Scientist: The target is a YtkA-like domain-containing protein from a Gemmatimonadaceae bacterium.

Target sequence: MRLVQRGFTAMIALAIIVGCTARDPQAAIDTRMWTDDLTFRIRLSPRPPFAREDVIVKVVVADKESGAPVENGQGRIYAMSHDSVKVYDGLERGPEPGTYYAKLNFVTAGEWAIGLQFRRDSTKKLETMDWLQSVRNAR

Starting minibinder sequence: RYEYSDSDNFERFASRFPPSIRSRIYRVYDYYARRTDVSGKVYQEYPDGTTLEVDYSGSRVVIRLYLPQ

All structures and binding outcomes here are computed, and none has been measured.

Tell me what Tyr43→Glu in the binder does to affinity for the target.

Colleague: It raises predicted affinity, so this design becomes the incumbent. Position 43, on the binder's second strand, keeps its backbone hydrogen bond to target Arg32 and its contact with target Trp34, but loses the ring's contact with Arg32. An acid may suit that positive neighbor, though no salt bridge appears in this model.

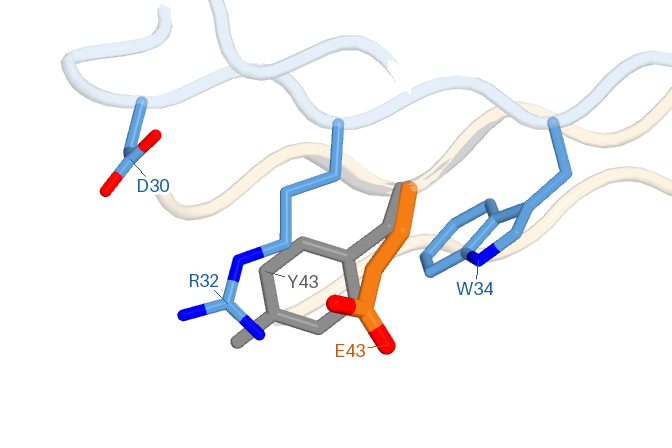
Tyr43→Glu near target Asp30, Arg32 and Trp34, with the old side chain gray, the new one orange and target residues blue. Throughout, dashed lines are the polar contacts of just the one model drawn; only those that persist from model to model count as bonds in the text.

Scientist: True or false: relative to the incumbent, Arg35→Tyr + Tyr46→Asp would favor binding.

Colleague: False; it is predicted to disfavor binding. Loop residue 35 trades its salt bridge with target Asp130 for a neutral hydrogen bond. On the second strand, Tyr46 lies against target Ala27 and Ala28, whereas the smaller Asp meets only Gln26. Either loss could matter, and neither substitution is kept.

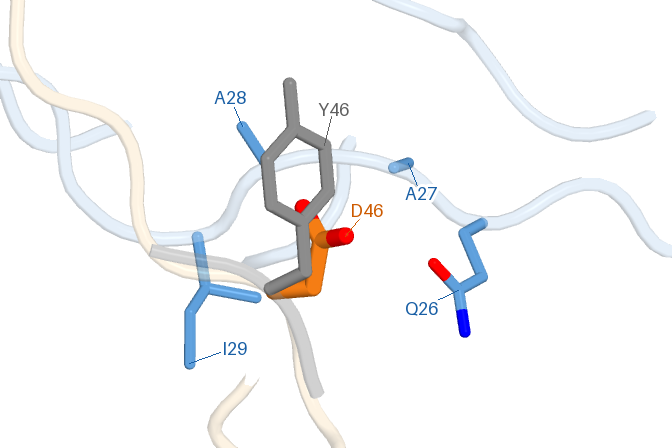
Tyr46→Asp with target Gln26, Ala27, Ala28 and Ile29.

Scientist: What happens to binding when the binder carries Lys41→Ala + Glu43→Lys?

Colleague: Predicted binding deteriorates. Both strand positions keep their backbone bonds and contact with target Trp34, but Lys43 puts a positive charge near target Arg32. Binder Tyr32 also loses its hydrogen bond to the backbone of target Asp130. The two substitutions' effects cannot be separated.

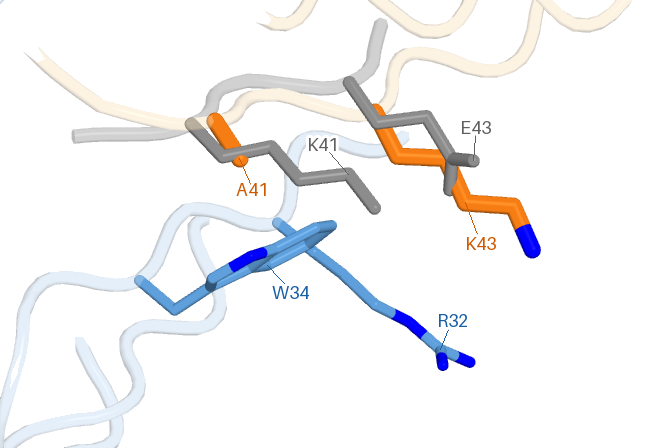
Lys41→Ala and Glu43→Lys with target Arg32 and Trp34.

Scientist: Tell me what Glu43→Trp + Gln44→Lys does to affinity.

Colleague: It lowers predicted affinity sharply, and the binder cannot be placed reliably. In the incumbent, Gln44 reaches from the second strand to hydrogen bond with target Thr31 and the backbone of Leu132. Lysine's charged tip may replace that amide poorly, or tryptophan may be too bulky, but there are no trustworthy new contacts to judge by.

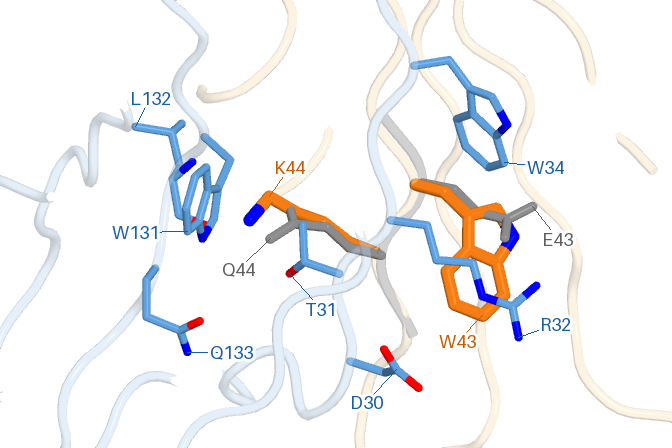
Glu43→Trp and Gln44→Lys laid onto the earlier pose, with target residues including Thr31, Arg32, Trp34 and Leu132.

Scientist: True or false: Tyr31→Val + Lys41→Arg would favor binding.

Colleague: False; it is predicted to disfavor binding strongly. Tyr31, on the binder's second helix, covers target Ala113, Asp130 and Leu132 and hydrogen bonds to Asp130. Valine reaches only Leu132, and binder Arg27 loses its salt bridge to target Glu111. Arg41 keeps lysine's contacts, so I suspect the missing ring, though the pairing leaves that unproven.

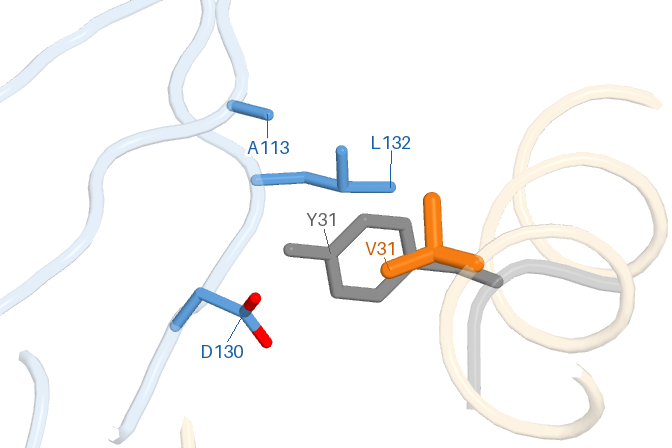
Tyr31→Val with target Ala113, Asp130 and Leu132.

Scientist: What happens with Tyr31→His?

Colleague: Binding probably stays level in the model, and the incumbent stands. Histidine gives up target Ala113 but retains the Asp130 hydrogen bond and the Leu132 contact. A smaller polar ring seems able to do the essential work.

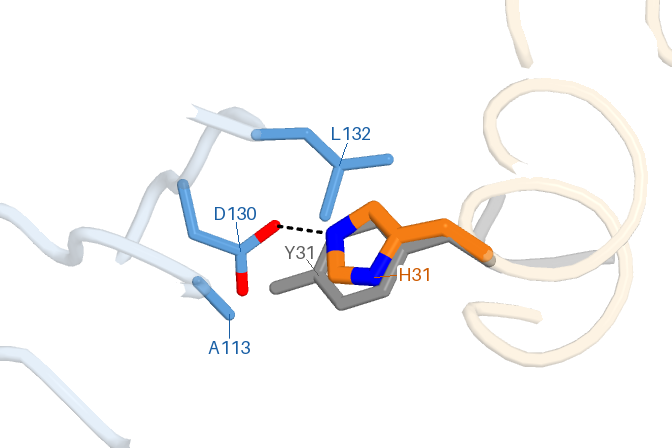
Tyr31→His with target Ala113, Asp130 and Leu132.

Scientist: Tell me what Pro18→Ser does to affinity.

Colleague: It leaves predicted affinity about unchanged and is not adopted. Position 18 lies in a binder loop where neither residue makes lasting contact with the target.

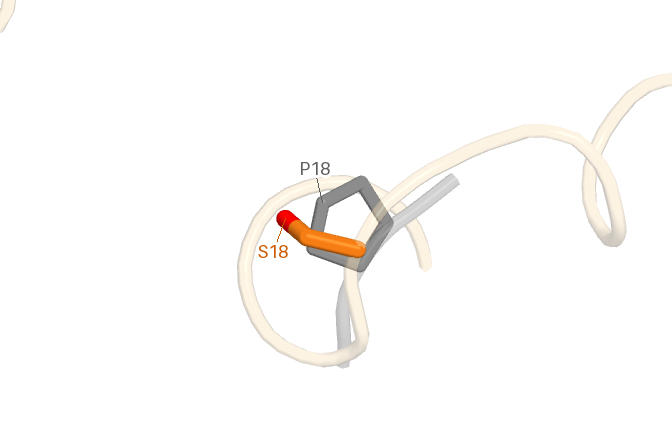
Pro18→Ser, with no target residue close enough to be drawn.

Scientist: True or false: Arg27→Tyr would favor binding.

Colleague: False; predicted binding is essentially unaffected. This second-helix position loses its salt bridge to target Glu111, but the ring rests against both Glu111 and Leu132. The added nonpolar contact may offset the lost charge pair. Arg27 stays.

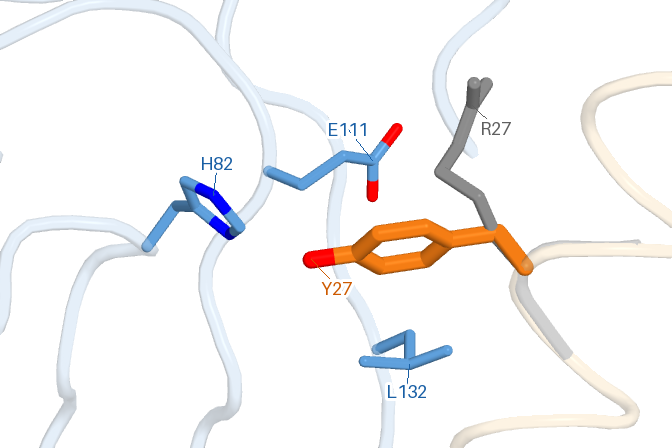
Arg27→Tyr, with the old binder laid onto the new pose, beside target His82, Glu111 and Leu132.

Scientist: What happens with Tyr31→Lys + Glu43→Val?

Colleague: Predicted binding deteriorates sharply. Lys31 forms a salt bridge with target Asp130 and still touches Leu132, but leaves Ala113. Val43 keeps the backbone bond and the target Trp34 contact, while binder Glu45 gains a salt bridge to target Arg32. New charge pairs apparently cannot make up for losing the ring at 31, the acid at 43, or both.

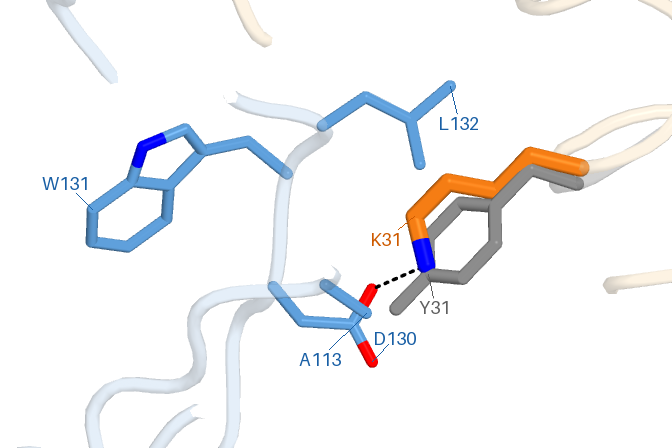
Tyr31→Lys with target Ala113, Asp130, Trp131 and Leu132.

Scientist: Tell me what Glu45→Val does to affinity.

Colleague: It leaves predicted affinity about the same, so Glu45 stays. Valine removes a negative charge near target Asp30 and preserves the backbone bonds to Ile29 and Asp30. Since relieving that repulsion brings no clear gain, this strand position probably contributes mostly through its backbone.

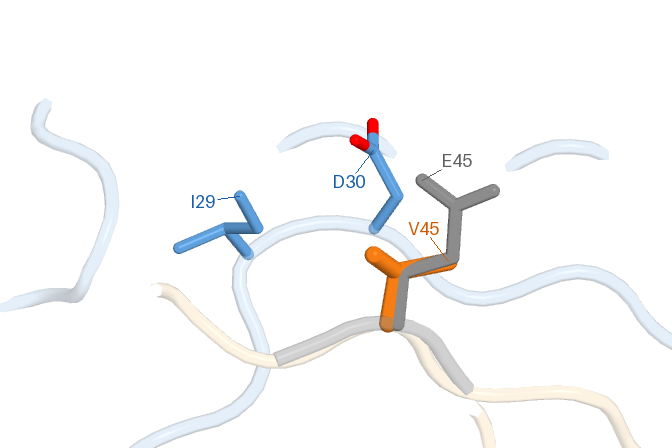
Glu45→Val with target Ile29 and Asp30.

Scientist: True or false: Arg24→Asp + Tyr56→Asp would favor binding.

Colleague: False; the prediction is much weaker binding. Position 24, on the second helix, only grazes target Gln26 before and after. Tyr56, on the third strand, brushes target Met129 and Asp130, and Asp56 loses that contact. The binder shifts: its Tyr31 and Tyr32 meet target Trp131, and Tyr32 moves its hydrogen bond from the backbone of Asp130 to that of Leu132. The replaced residues may help hold the binder's shape or orientation.

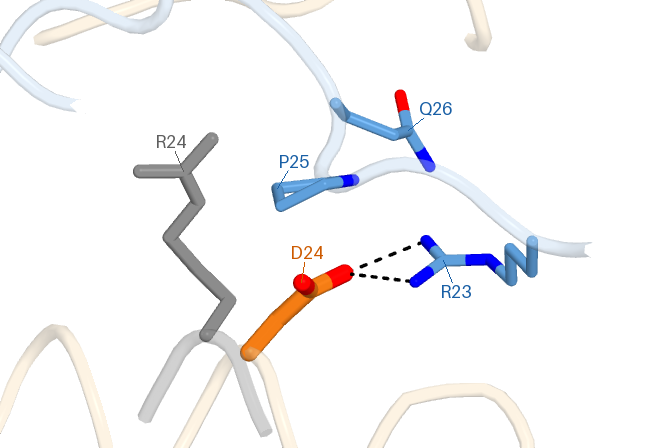
Arg24→Asp, with the old binder laid onto the new pose, beside target Arg23, Pro25 and Gln26.

Scientist: What happens with Arg24→Lys + Glu43→Arg?

Colleague: Binding is expected to stay level, and the incumbent remains. Lys24 hydrogen bonds to the backbone of target Pro25 and settles against Gln26, while binder Pro47 also meets Pro25. Arg43 keeps the backbone bond to target Arg32 and the Trp34 contact. The gains might mask a cost at 43, but a positive charge there is evidently tolerable in this pairing.

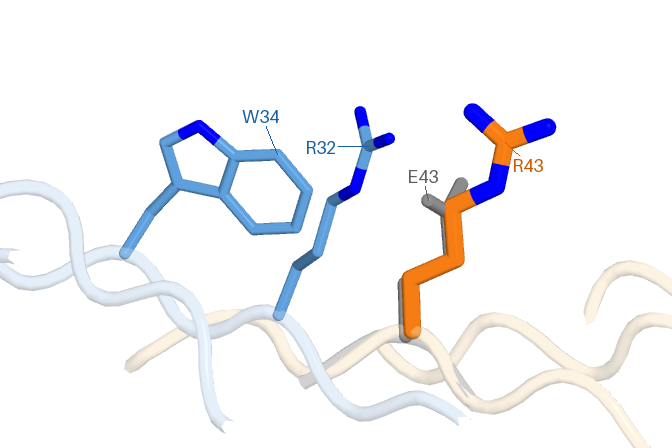
Glu43→Arg with target Arg32 and Trp34.

Scientist: Tell me what Lys41→Thr + Glu45→Lys does to affinity.

Colleague: It leaves predicted affinity about unchanged, and neither is kept. Thr41 maintains the backbone bond and contact with target Trp34. Lys45 maintains the pairing with target Ile29 and Asp30, ending the repulsion without forming a salt bridge. That again suggests the backbone matters more than charge here.

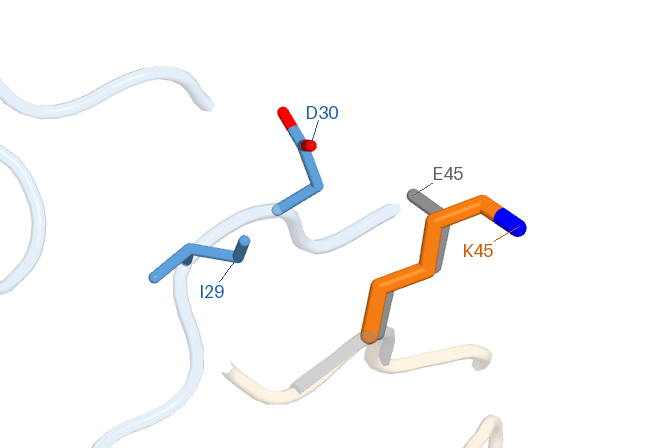
Glu45→Lys with target Ile29 and Asp30.

Scientist: True or false: Arg24→Tyr would favor binding.

Colleague: False; it is predicted to disfavor binding. The light contact with target Gln26 disappears and the binder shifts. Its Tyr31 gains contact with target Trp131, but its Tyr32 loses the bond to the Asp130 backbone. A flexible, positive side chain at 24 may help seat the helix.

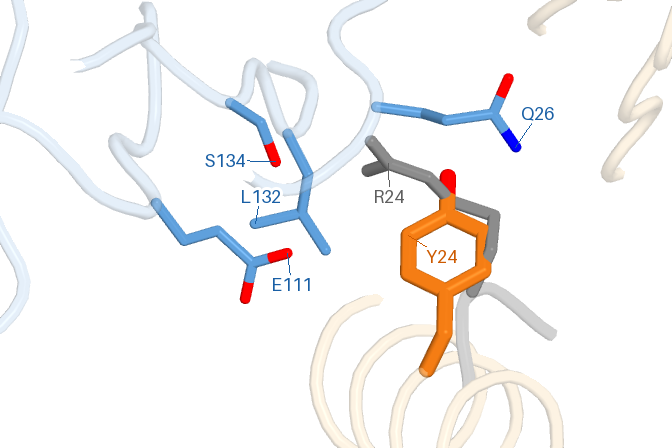
Arg24→Tyr with target Gln26, Glu111, Leu132 and Ser134.

Scientist: What happens with Arg35→Lys?

Colleague: Predicted binding stays level, so Arg35 remains. Lysine preserves the loop's salt bridge to target Asp130 and also lies against that residue. Either positive side chain seems to serve.

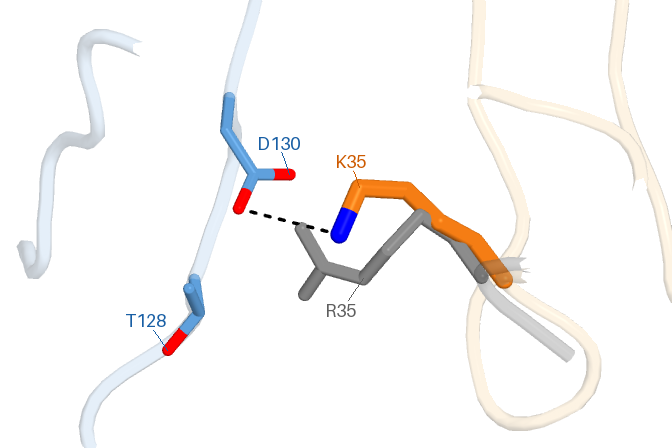
Arg35→Lys with target Thr128 and Asp130.

Scientist: Tell me what Gln44→Arg does to affinity.

Colleague: It lowers predicted affinity greatly. Arginine still touches target Ala28 and Thr31 and hydrogen bonds to Thr31 and the Leu132 backbone, so the contacts don't explain the drop. Together with the earlier lysine design, it suggests this site accommodates a neutral amide better than a long, charged side chain.

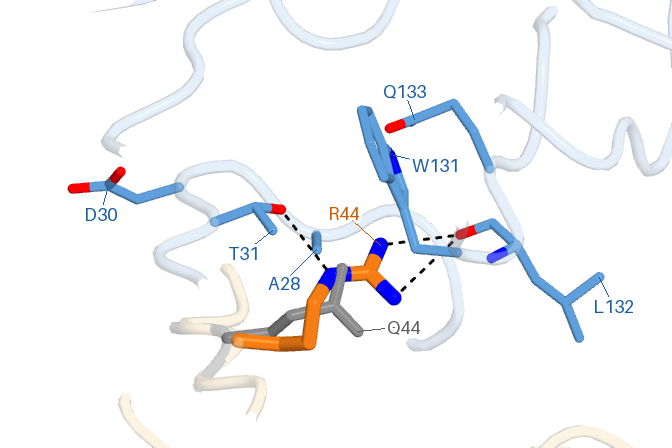
Gln44→Arg, with the old binder laid onto the new pose, among target residues including Ala28, Thr31 and Leu132.

Scientist: True or false: Lys41→Phe would favor binding.

Colleague: False; predicted binding weakens. Phenylalanine keeps the backbone bond and contact with target Trp34, but binder Tyr32 loses its hydrogen bond to the target Asp130 backbone. The effect may be indirect, and offering the tryptophan an aromatic partner brings no net benefit.

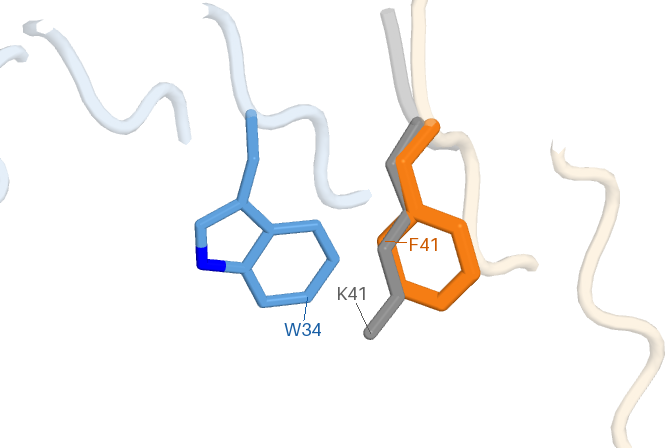
Lys41→Phe with target Trp34.

Scientist: What happens with Pro18→Ser + Pro47→Glu?

Colleague: Predicted binding improves, and this becomes the incumbent. Pro47, in the loop after the second strand, touches target Gln26 and Ile29. Glu47 instead hydrogen bonds to the Ala27 backbone, contacts Ala27 and Pro48, and forms a salt bridge with Arg136. Unlike proline, it has a backbone NH to donate, which may extend the strand pairing. Binder Arg24 also settles against target Gln26. Ser18 remains away from the target and made no clear difference alone, so Glu47 probably accounts for the gain.

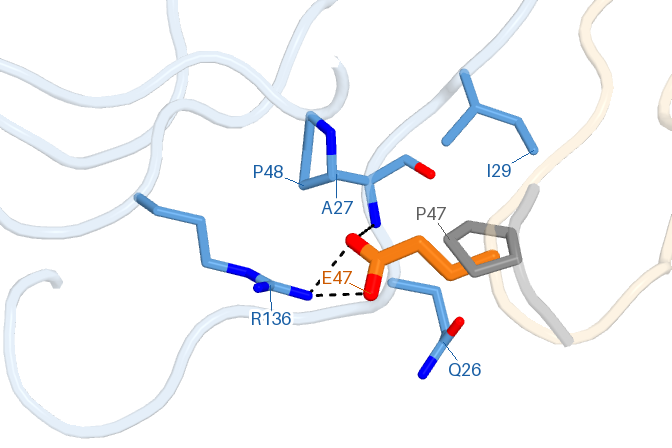
Pro47→Glu with target Gln26, Ala27, Ile29, Pro48 and Arg136.

Scientist: Which design is best overall?

Colleague: That one, carrying Pro18→Ser + Tyr43→Glu + Pro47→Glu. It is predicted to bind better than the start, with a confidently modelled interface in which binder Glu43 now forms a salt bridge to target Arg32.

Final sequence: RYEYSDSDNFERFASRFSPSIRSRIYRVYDYYARRTDVSGKVEQEYEDGTTLEVDYSGSRVVIRLYLPQ

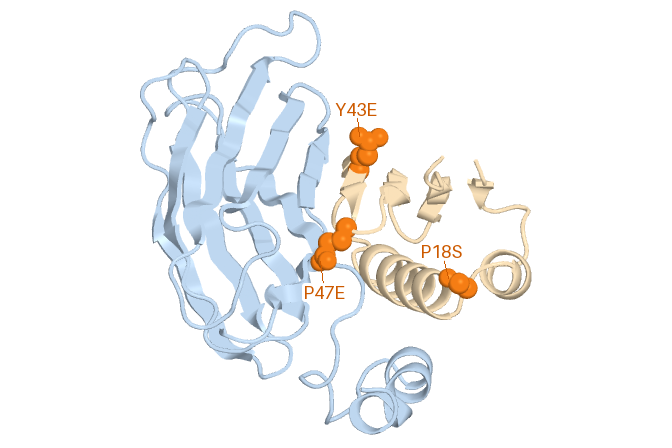
The whole final complex, with the target pale blue, the binder pale orange and side chains that differ from the start as orange spheres.

Scientist: What does this target want from a binder?

Colleague: The predictions favor a strand that pairs with the target's backbone from Ile29 to Trp34, through binder positions 41, 43 and 45, with a further bond from 47 to Ala27. They favor glutamate at 43 and 47, facing target Arg32 and Arg136, and glutamine at 44. Position 45 is permissive, and 41 accepts lysine or, in the pairing tried, threonine.

On the binder's helix and following loop, they favor a hydrogen-bonding ring at 31 and a positive residue at 35, both engaging target Asp130. Tyr32 should keep its bond to that residue's backbone, since every design seen to lose it has weaker predicted binding. Position 27 takes arginine or tyrosine, and 24 seems to prefer arginine or lysine.

The predictions argue against arginine at 44, phenylalanine at 41 and tyrosine at 24. With less certainty, because these changes come in pairs, they also discourage lysine at 44, removing the ring at 31, and aspartate at 24, 46 or 56.